# Redesigning a minibinder against an Hcp protein

The starting design was an 81-residue minibinder that laid its first strand and first helix against an Hcp family type VI secretion system effector from Tabrizicola sp. Nothing was measured at the bench, and every structure and outcome here is a computational prediction.

Target sequence: MAVSIYAKFPNGITGEAKQAGHEDEVVILSLSWGVSRPATLTGNSRQTGVPSFSDVSLMKETDSASHDLFMACAKATALDEIVITFVKDAGDEHMDYLQYTLKNCLISSYQVSGSSGGTTATESVSISYTELKALYKKQESDHSGSSDHEAEFDLMARV

Starting binder: SYYFIFIMPEPEDEATLRNVLRNHLERTKRKGLDLSIMMEMAAEQLEETENLEIMLEFLEEQDDPGLREAIEYVREKIRRQ

Predicted structure:
């Protein structure tokens, strides 16, 4: 099964995706994200062990969004909501099966790299956020839309 | 304790794959994470034999002992194709 990743940015920042339902979103080549929890506090037990969430790191090829993302980083532009959708290609269907919604975002870094022997330049974009919400849809049903088994994970960051 | 997610749709061409792998390796090194574990996460997502062969070449070119287990993982995955 092929997986595709699309990022929808606010403020009219658009990419070049052609997928139905994701037109003009940004095509993402990879996503990485992590979380850790320190286990050190002793005083008031109700507030110990605050989790630490990493920025979301994306790779993309240079596209129509590149200049806007560069400027958003340079100006520390507030981006209200960034939605990252993972799409599974199952035969003749394209199904959203995982979606991250990032709230109160900033572009925390923007980097371009290319190779003289390569093709299109690639870019790394890191996104700082205060909330991350994950929605997972279980899609092992038939193709009639009987995907009623949705699980929502609400992952809080930056408490 | 900690956890990581790395997701890479199977790339359409060699240059894209090499760029994604290079970025992932560099980020892994910067974070002080186990090189083989993190690169095996990427290899698990590659299904096309041609892409696995490109990844093997990429890993071998790094000439890094920390990648030994990832190299063996990719060799075994190619053999099972």
């Amino acid at each position: 099964m092929a997986v595709s990743i699309y990022a929808k940015f606010p403020n009219g920042i658009t990419g070049e995706a052609k997928q139905a339902g994701h037109e003009d979103e940004v095509v993402i080549l990879s996503l990485s994200w992590g979380v850790s929890r320190p286990a050190t506090l002793t005083g008031n037990s109700r507030q110990t062990g605050v989790p630490s969430f990493s920025d979301v790191s994306l790779m993309k090829e240079t596209d129509s969004a590149s200049h806007d993302l560069f400027m958003a980083c340079a100006k520390a532009t507030a981006l209200d909501e960034i939605v990252i959708t993972f799409v599974k290609d199952a035969g003749d269907e394209h199904m959203d099966y995982l979606q991250y919604t990032l709230k109160n975002c900033l572009i925390s870094s923007y980097q371009v790299s290319g190779s003289s022997g390569g093709t299109t330049a690639t870019e790394s974009v890191s996104i700082s956020y205060t909330e991350l919400k994950a929605l997972y849809k279980k899609q092992e049903s038939d193709h009639s839309g009987s995907s009623d088994h949705e699980a929502e994970f609400d992952l809080m960051a930056r408490v | 304790s900690y956890y990581f997610i790395f997701i890479m749709p199977e790339p359409e061409d060699e240059a894209t794959l090499r760029n994604v792998l290079r970025n992932h390796l560099e980020r892994t090194k910067r974070k002080g994470l186990d090189l083989s574990i993190m690169m095996e996460m990427a290899a698990e997502q590659l299904e096309e034999t041609e892409n696995l062969e490109i990844m093997l070449e990429f890993l071998e070119e790094q000439d890094d002992p920390g990648l030994r287990e990832a190299i063996e993982y990719v060799r075994e995955k190619i053999r099972r194709q």

The binder's strand paired with a target strand: Ser1, Tyr3, Ile5 and Ile7 made backbone hydrogen bonds to target Arg37, Val35, Trp33 and Leu31, respectively. Binder Ile7 also nestled against target Ile5 and Phe86. From the helix, Thr16 touched target Leu29, Asn19 met target Thr122, Val20 and Asn23 covered target Met59, and Arg27 reached target Ser32 and Ser57.

All substitutions were in the binder. Each mutant was built from and compared with the reference, meaning the best design up to that point.

## 1. Positions 5 and 19

Ile5→Thr + Asn19→Tyr was predicted to be damaging, and the binder could no longer be placed reliably. Binder Ile5 had rested on target Trp33, and Asn19 on target Thr122. Threonine offers an aromatic ring less nonpolar surface, while tyrosine needs much more room than asparagine. Either could have been responsible.

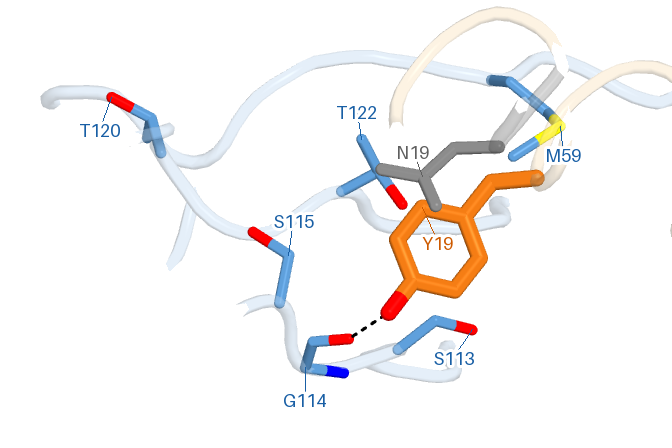
Asn19→Tyr near target Met59 and Thr122, with the old side chain gray, the new one orange and target residues blue. Throughout, dashed lines are the polar contacts of just the one model drawn; only those that persist from model to model count as bonds in the text.

## 2. Position 16

Thr16→Val was predicted to be advantageous and became the reference. Both side chains lay against target Leu29. Valine has nearly the shape of threonine but carries a methyl in place of the hydroxyl, so the gain probably came from giving the leucine a fully nonpolar neighbor.

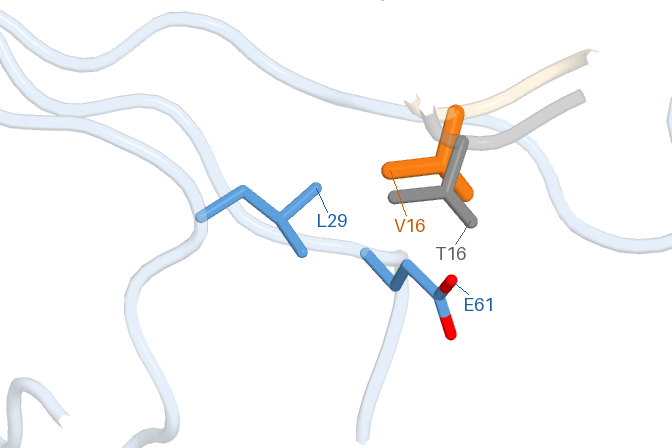
Thr16→Val beside target Leu29 and Glu61.

## 3. Positions 3 and 4

Tyr3→Trp + Phe4→Tyr was predicted to be severely damaging, leaving the binding mode uncertain. In the reference, Tyr3 paired with and leaned on target Val35, while Phe4 touched target Trp33. Enlarging two consecutive residues may have disturbed the strand pairing, though their effects could not be separated here.

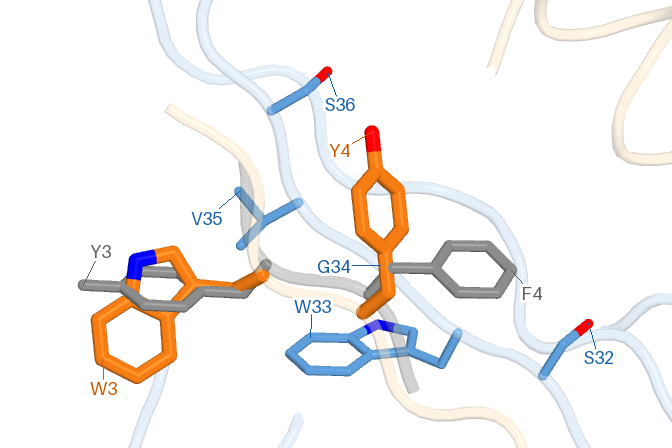
Tyr3→Trp + Phe4→Tyr along target Ser32 to Ser36.

## 4. Positions 6 and 27

The prediction for Phe6→Val + Arg27→Glu was also severely damaging, with no dependable placement. Phe6 had covered target Ser30, and Arg27 had hydrogen-bonded to target Ser57. Valine removed a broad ring, and glutamate replaced a long positive side chain with a shorter negative one. Both were plausible causes.

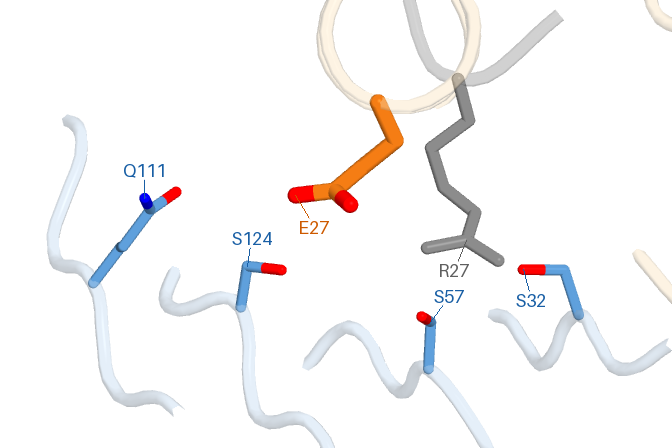
Arg27→Glu near target Ser32, Ser57 and Ser124.

## 5. Position 4

On its own, Phe4→Tyr was predicted to be damaging. The tyrosine kept the contact with target Trp33 and added packing and a hydrogen bond at target Ser32, but binder Asn19 lost its hydrogen bond to target Thr122. The new hydroxyl may have shifted the binder slightly. A new hydrogen bond has to be weighed against changes across the whole interface.

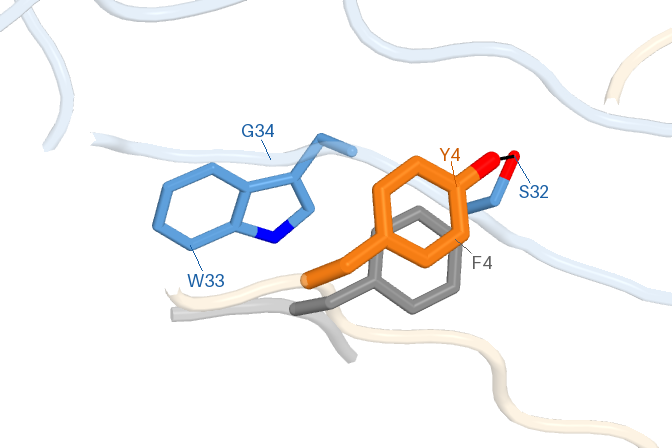
Phe4→Tyr beside target Ser32, Trp33 and Gly34.

## 6. Positions 7 and 13

Ile7→Arg + Asp13→Asn was predicted to be highly damaging, and no trustworthy complex emerged. Asp13, in a binder loop, had only grazed target Thr119, whereas Ile7 had sat against target Ile5 and Phe86. Putting a charge on that hydrophobic patch was the likelier problem, since charged groups are costly to shield from water.

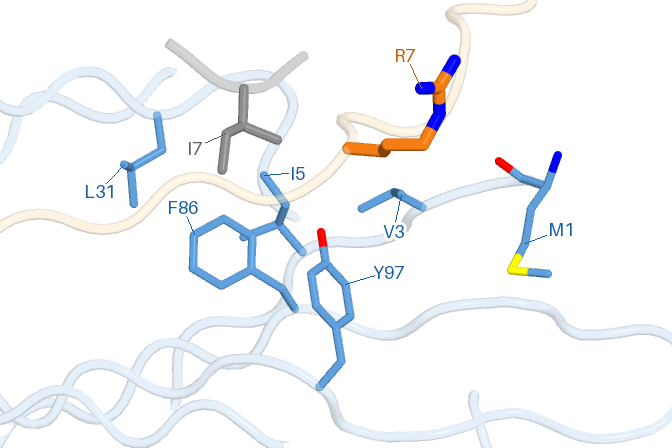
Ile7→Arg, overlaid on the earlier design's pose, near target Ile5, Leu31 and Phe86.

## 7. Positions 7 and 38

Ile7→Phe + Met38→Phe came out as damaging in the prediction. Phe7 retained the backbone bond to target Leu31 and the contact with target Phe86, but lost the one with target Ile5. Position 38, in the second helix, had no lasting target contact either way. A poorer fit at 7 or altered packing within the binder could explain the decline.

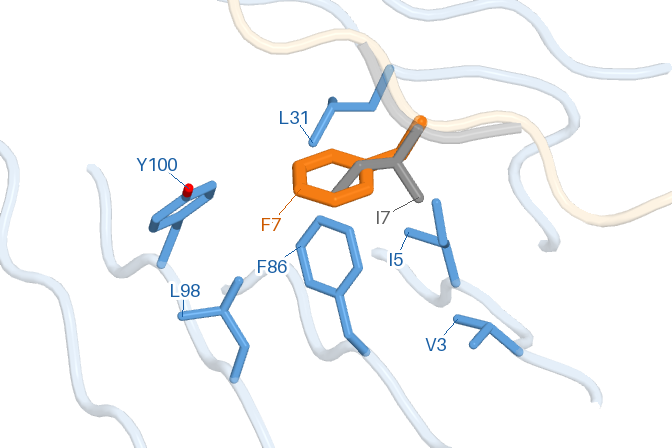
Ile7→Phe among target Ile5, Leu31 and Phe86.

## 8. Positions 5 and 7

Ile5→Met + Ile7→Glu was predicted to be severely damaging, and the binder's position became unclear. The two isoleucines had paired with the target strand and supplied nonpolar contacts, one to target Trp33 and the other to target Ile5 and Phe86. A charge at 7 was again suspect, although flexible methionine may also have weakened the strand.

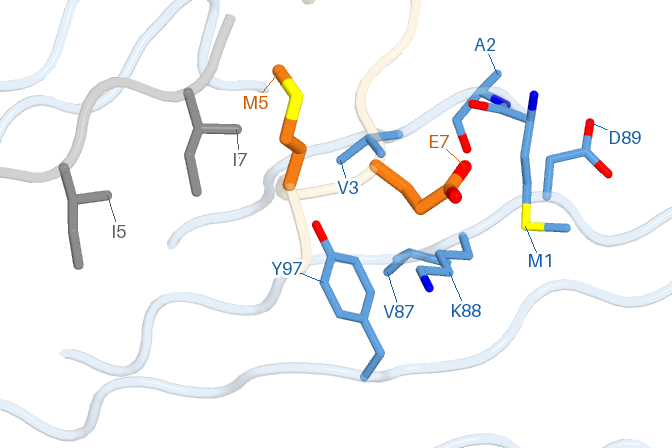
Ile5→Met + Ile7→Glu, overlaid on the earlier design's pose, near target Val3, Lys88 and Tyr97.

## 9. Positions 1 and 6

A strongly damaging effect was predicted for Ser1→Arg + Phe6→His, again without a credible docked arrangement. Ser1 had bonded through its backbone to target Arg37, so an arginine there might have met charge repulsion. Histidine was also smaller and more polar than the phenylalanine that had covered target Ser30. Neither was tested alone.

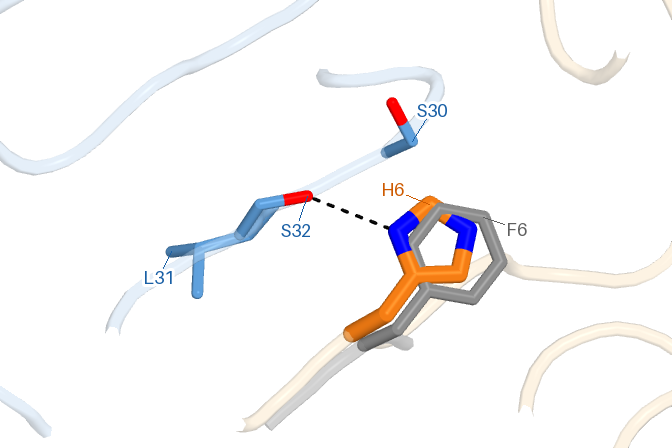
Phe6→His beside target Ser30, Leu31 and Ser32.

## 10. Positions 3 and 15

Tyr3→Phe + Ala15→Val was predicted to be tolerated, with too little change to replace the reference. Phe3 kept the backbone bond to target Val35, while its packing moved from that residue to target Trp33. Ala15 had brushed target Ser115, and Val15 settled against target Thr119. The hydroxyl of Tyr3 thus appeared dispensable.

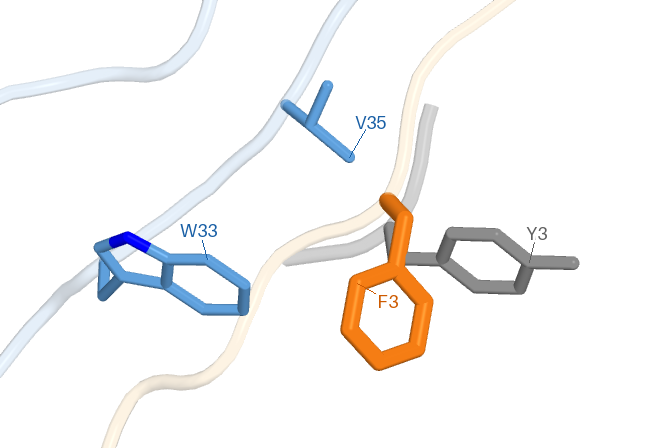
Tyr3→Phe beside target Trp33 and Val35.

## 11. Positions 15 and 19

Ala15→Lys + Asn19→Asp was predicted to be advantageous, and both substitutions were carried forward. Where alanine had scarcely reached the target loop, Lys15 lay along target Ser115 and Thr119 and hydrogen-bonded to the backbone of target Thr120. Asp19 preserved the packing and hydrogen bond that asparagine had made with target Thr122.

Lysine's reach probably suited this loop, and opposite charges one turn apart may have steadied the binder's helix. The credit belonged to the pair.

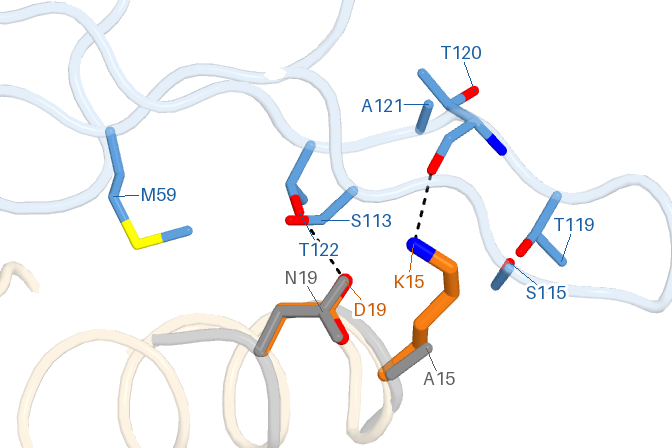
Ala15→Lys + Asn19→Asp near target Ser115, Thr119, Thr120 and Thr122.

## 12. Positions 2 and 27

Tyr2→Asn + Arg27→Gln was predicted to be tolerated, and the reference stood. Asn2 touched target Ser36 as tyrosine had. Gln27 packed less against target Ser57 than arginine but kept the hydrogen bond. Neither the ring at 2 nor the positive charge at 27 seemed essential.

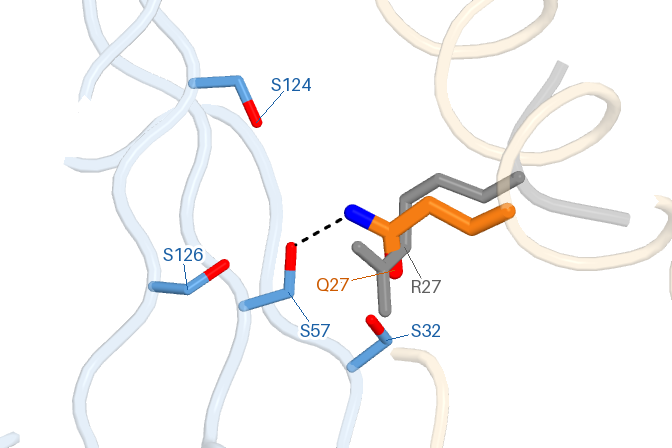
Arg27→Gln among target Ser32, Ser57 and Ser124.

## 13. Positions 2 and 31

Tyr2→Asn + Lys31→Arg was essentially neutral in the prediction and was not retained. Asn2 again met target Ser36. Lys31 had made no persistent target contact, and Arg31 only skimmed target Ser54. Binder Phe4 meanwhile lost its contacts with target Ser32 and Trp33, at no evident net cost.

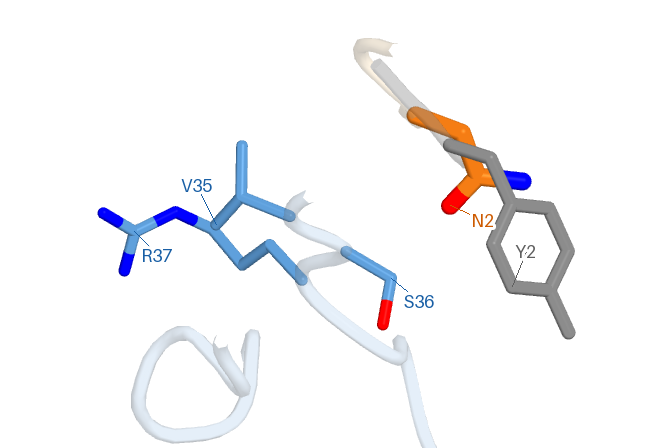
Tyr2→Asn beside target Val35, Ser36 and Arg37.

## 14. Positions 7 and 31

Ile7→Trp + Lys31→Arg was predicted to be very damaging, and the complex could not be modelled with confidence. Since Arg31 had been tolerated in mutant 13, suspicion fell on the bulky tryptophan, which replaced isoleucine against target Ile5 and Phe86. Any crowding, however, could have depended on the rest of this particular binder.

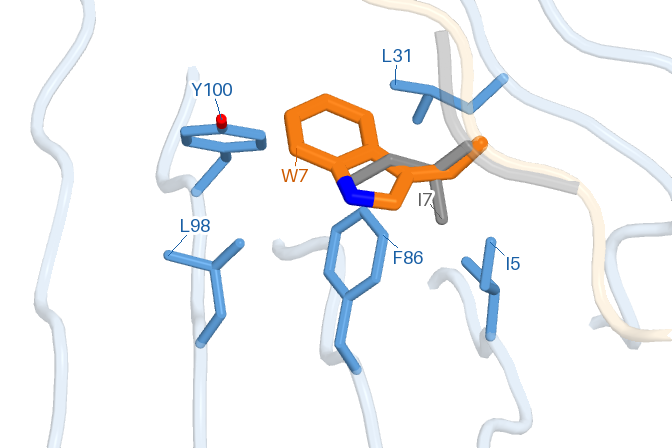
Ile7→Trp among target Ile5, Leu31 and Phe86.

## 15. Positions 2 and 37

Tyr2→Asn + Ile37→Ala was predicted to be advantageous, giving a new reference. The contacts did not explain why: position 2 still touched target Ser36, position 37 stayed clear of the target, and binder Phe4 lost its contact with target Ser32. Asn2 had appeared in two neutral mutants, which hinted at an indirect effect of Ala37 in the second helix without isolating it.

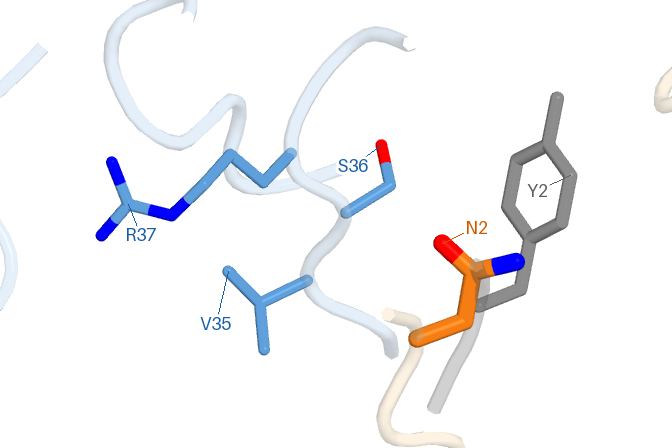
Tyr2→Asn next to target Ser36 and its neighbors Val35 and Arg37.

## 16. Positions 4, 27 and 31

The prediction for Phe4→Trp + Arg27→Met + Lys31→Arg was advantageous, and all three entered the reference. Phe4 had lain on target Gly34, whereas Trp4 spread across target Trp33, Gly34 and Ser54. Glycine has no side chain, so it leaves a flat surface that a broad ring can plausibly cover.

Met27 gave up the hydrogen bond to target Ser57 and made only glancing contact there. Arg31 hydrogen-bonded to target Ser32, where lysine had merely brushed target Ser54. This mutant alone could not apportion the gain.

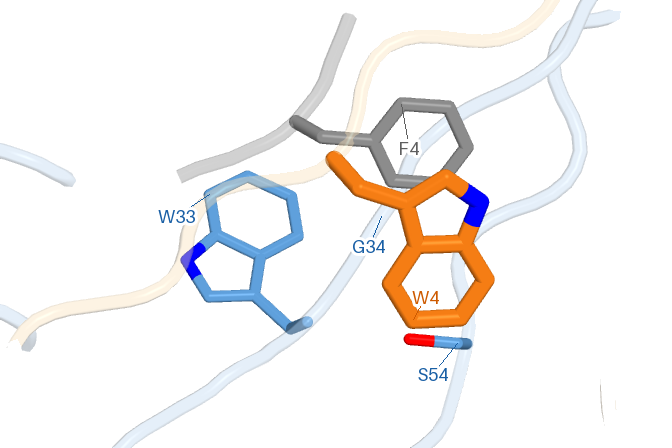
Phe4→Trp over target Trp33, Gly34 and Ser54.

## 17. Positions 7 and 27

Ile7→Trp + Met27→Gln was predicted to be tolerated, without displacing the reference. Trp7 kept the backbone bond to target Leu31 and lay against that residue and target Phe86, losing contact with target Ile5. Gln27 lightly touched target Ser57 and Ser124. The contrast with mutant 14 suggested that tolerance of tryptophan at 7 depended on the surrounding sequence.

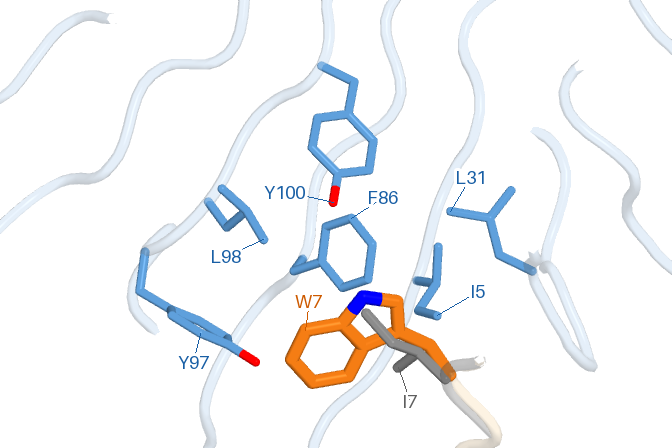
Ile7→Trp near target Leu31, Phe86 and Tyr100.

## 18. Position 4

The reversion Trp4→Phe was predicted to be damaging. The smaller ring still sat on target Gly34 but no longer reached target Trp33 or Ser54. This single substitution showed that Trp4 contributed to the reference's standing, probably through its wider coverage.

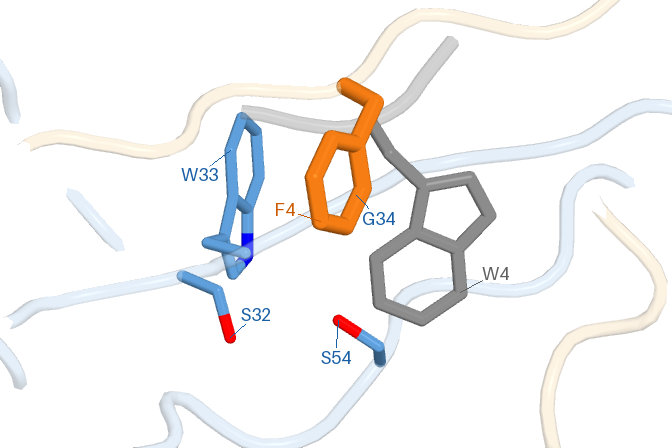
Trp4→Phe beside target Trp33, Gly34 and Ser54.

## 19. Positions 4, 7 and 27

Trp4→Phe + Ile7→Trp + Met27→Gln was likewise predicted to be damaging. Trp7 and Gln27 sat as in mutant 17, and binder Asn23 gained a hydrogen bond to target Ser124, but Phe4 touched only target Gly34. Because this mutant differed from the tolerated mutant 17 only at position 4, it again pointed to the value of Trp4.

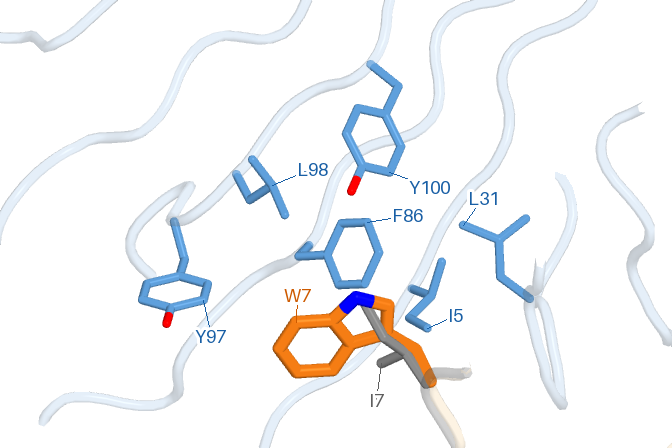
Ile7→Trp among target Ile5, Leu31, Phe86 and Tyr100.

## The final design

Mutant 16 was the best design overall, with a confidently modelled interface and a large predicted advantage over the start. It carried Tyr2→Asn + Phe4→Trp + Ala15→Lys + Thr16→Val + Asn19→Asp + Arg27→Met + Lys31→Arg + Ile37→Ala.

Final binder: SNYWIFIMPEPEDEKVLRDVLRNHLEMTKRRGLDLSAMMEMAAEQLEETENLEIMLEFLEEQDDPGLREAIEYVREKIRRQ

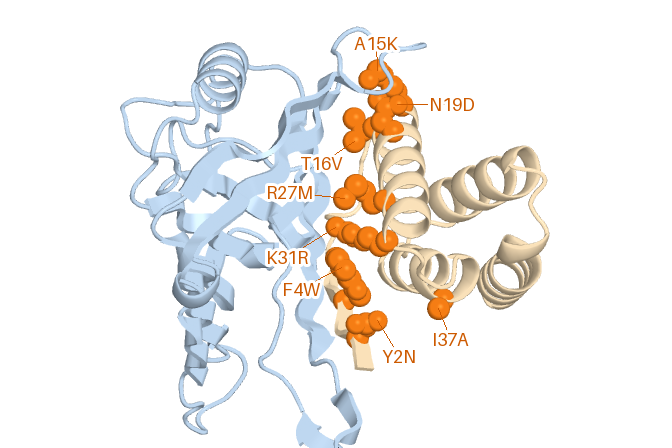
The final complex, with the target pale blue, the binder pale orange and side chains that differ from the start as orange spheres.

## What this target wants from a binder

The predictions favored a strand paired through binder positions 1, 3, 5 and 7 with target Arg37, Val35, Trp33 and Leu31. Tryptophan was preferred at 4, spanning target Trp33, Gly34 and Ser54. The best design kept isoleucine at 5 against target Trp33, phenylalanine at 6 over target Ser30 and Ser32, and isoleucine at 7 against target Ile5 and Phe86.

On the helix, the predictions favored nonpolar valine at 16 against target Leu29, with Val20 and Asn23 retained over target Met59. Lys15 and Asp19 were favored together, hydrogen-bonding to target Thr120 and Thr122, and Arg31 supplied a bond to target Ser32. Positions 2 and 27 were more permissive.

The predictions argued against phenylalanine or tyrosine in place of tryptophan at 4. With less certainty, since the substitutions came in pairs, they also disfavored charge at 7 and replacing Ile5 or Phe6. Aromatic rings at 7 brought no predicted gain, and compact, nonpolar isoleucine remained the safer choice.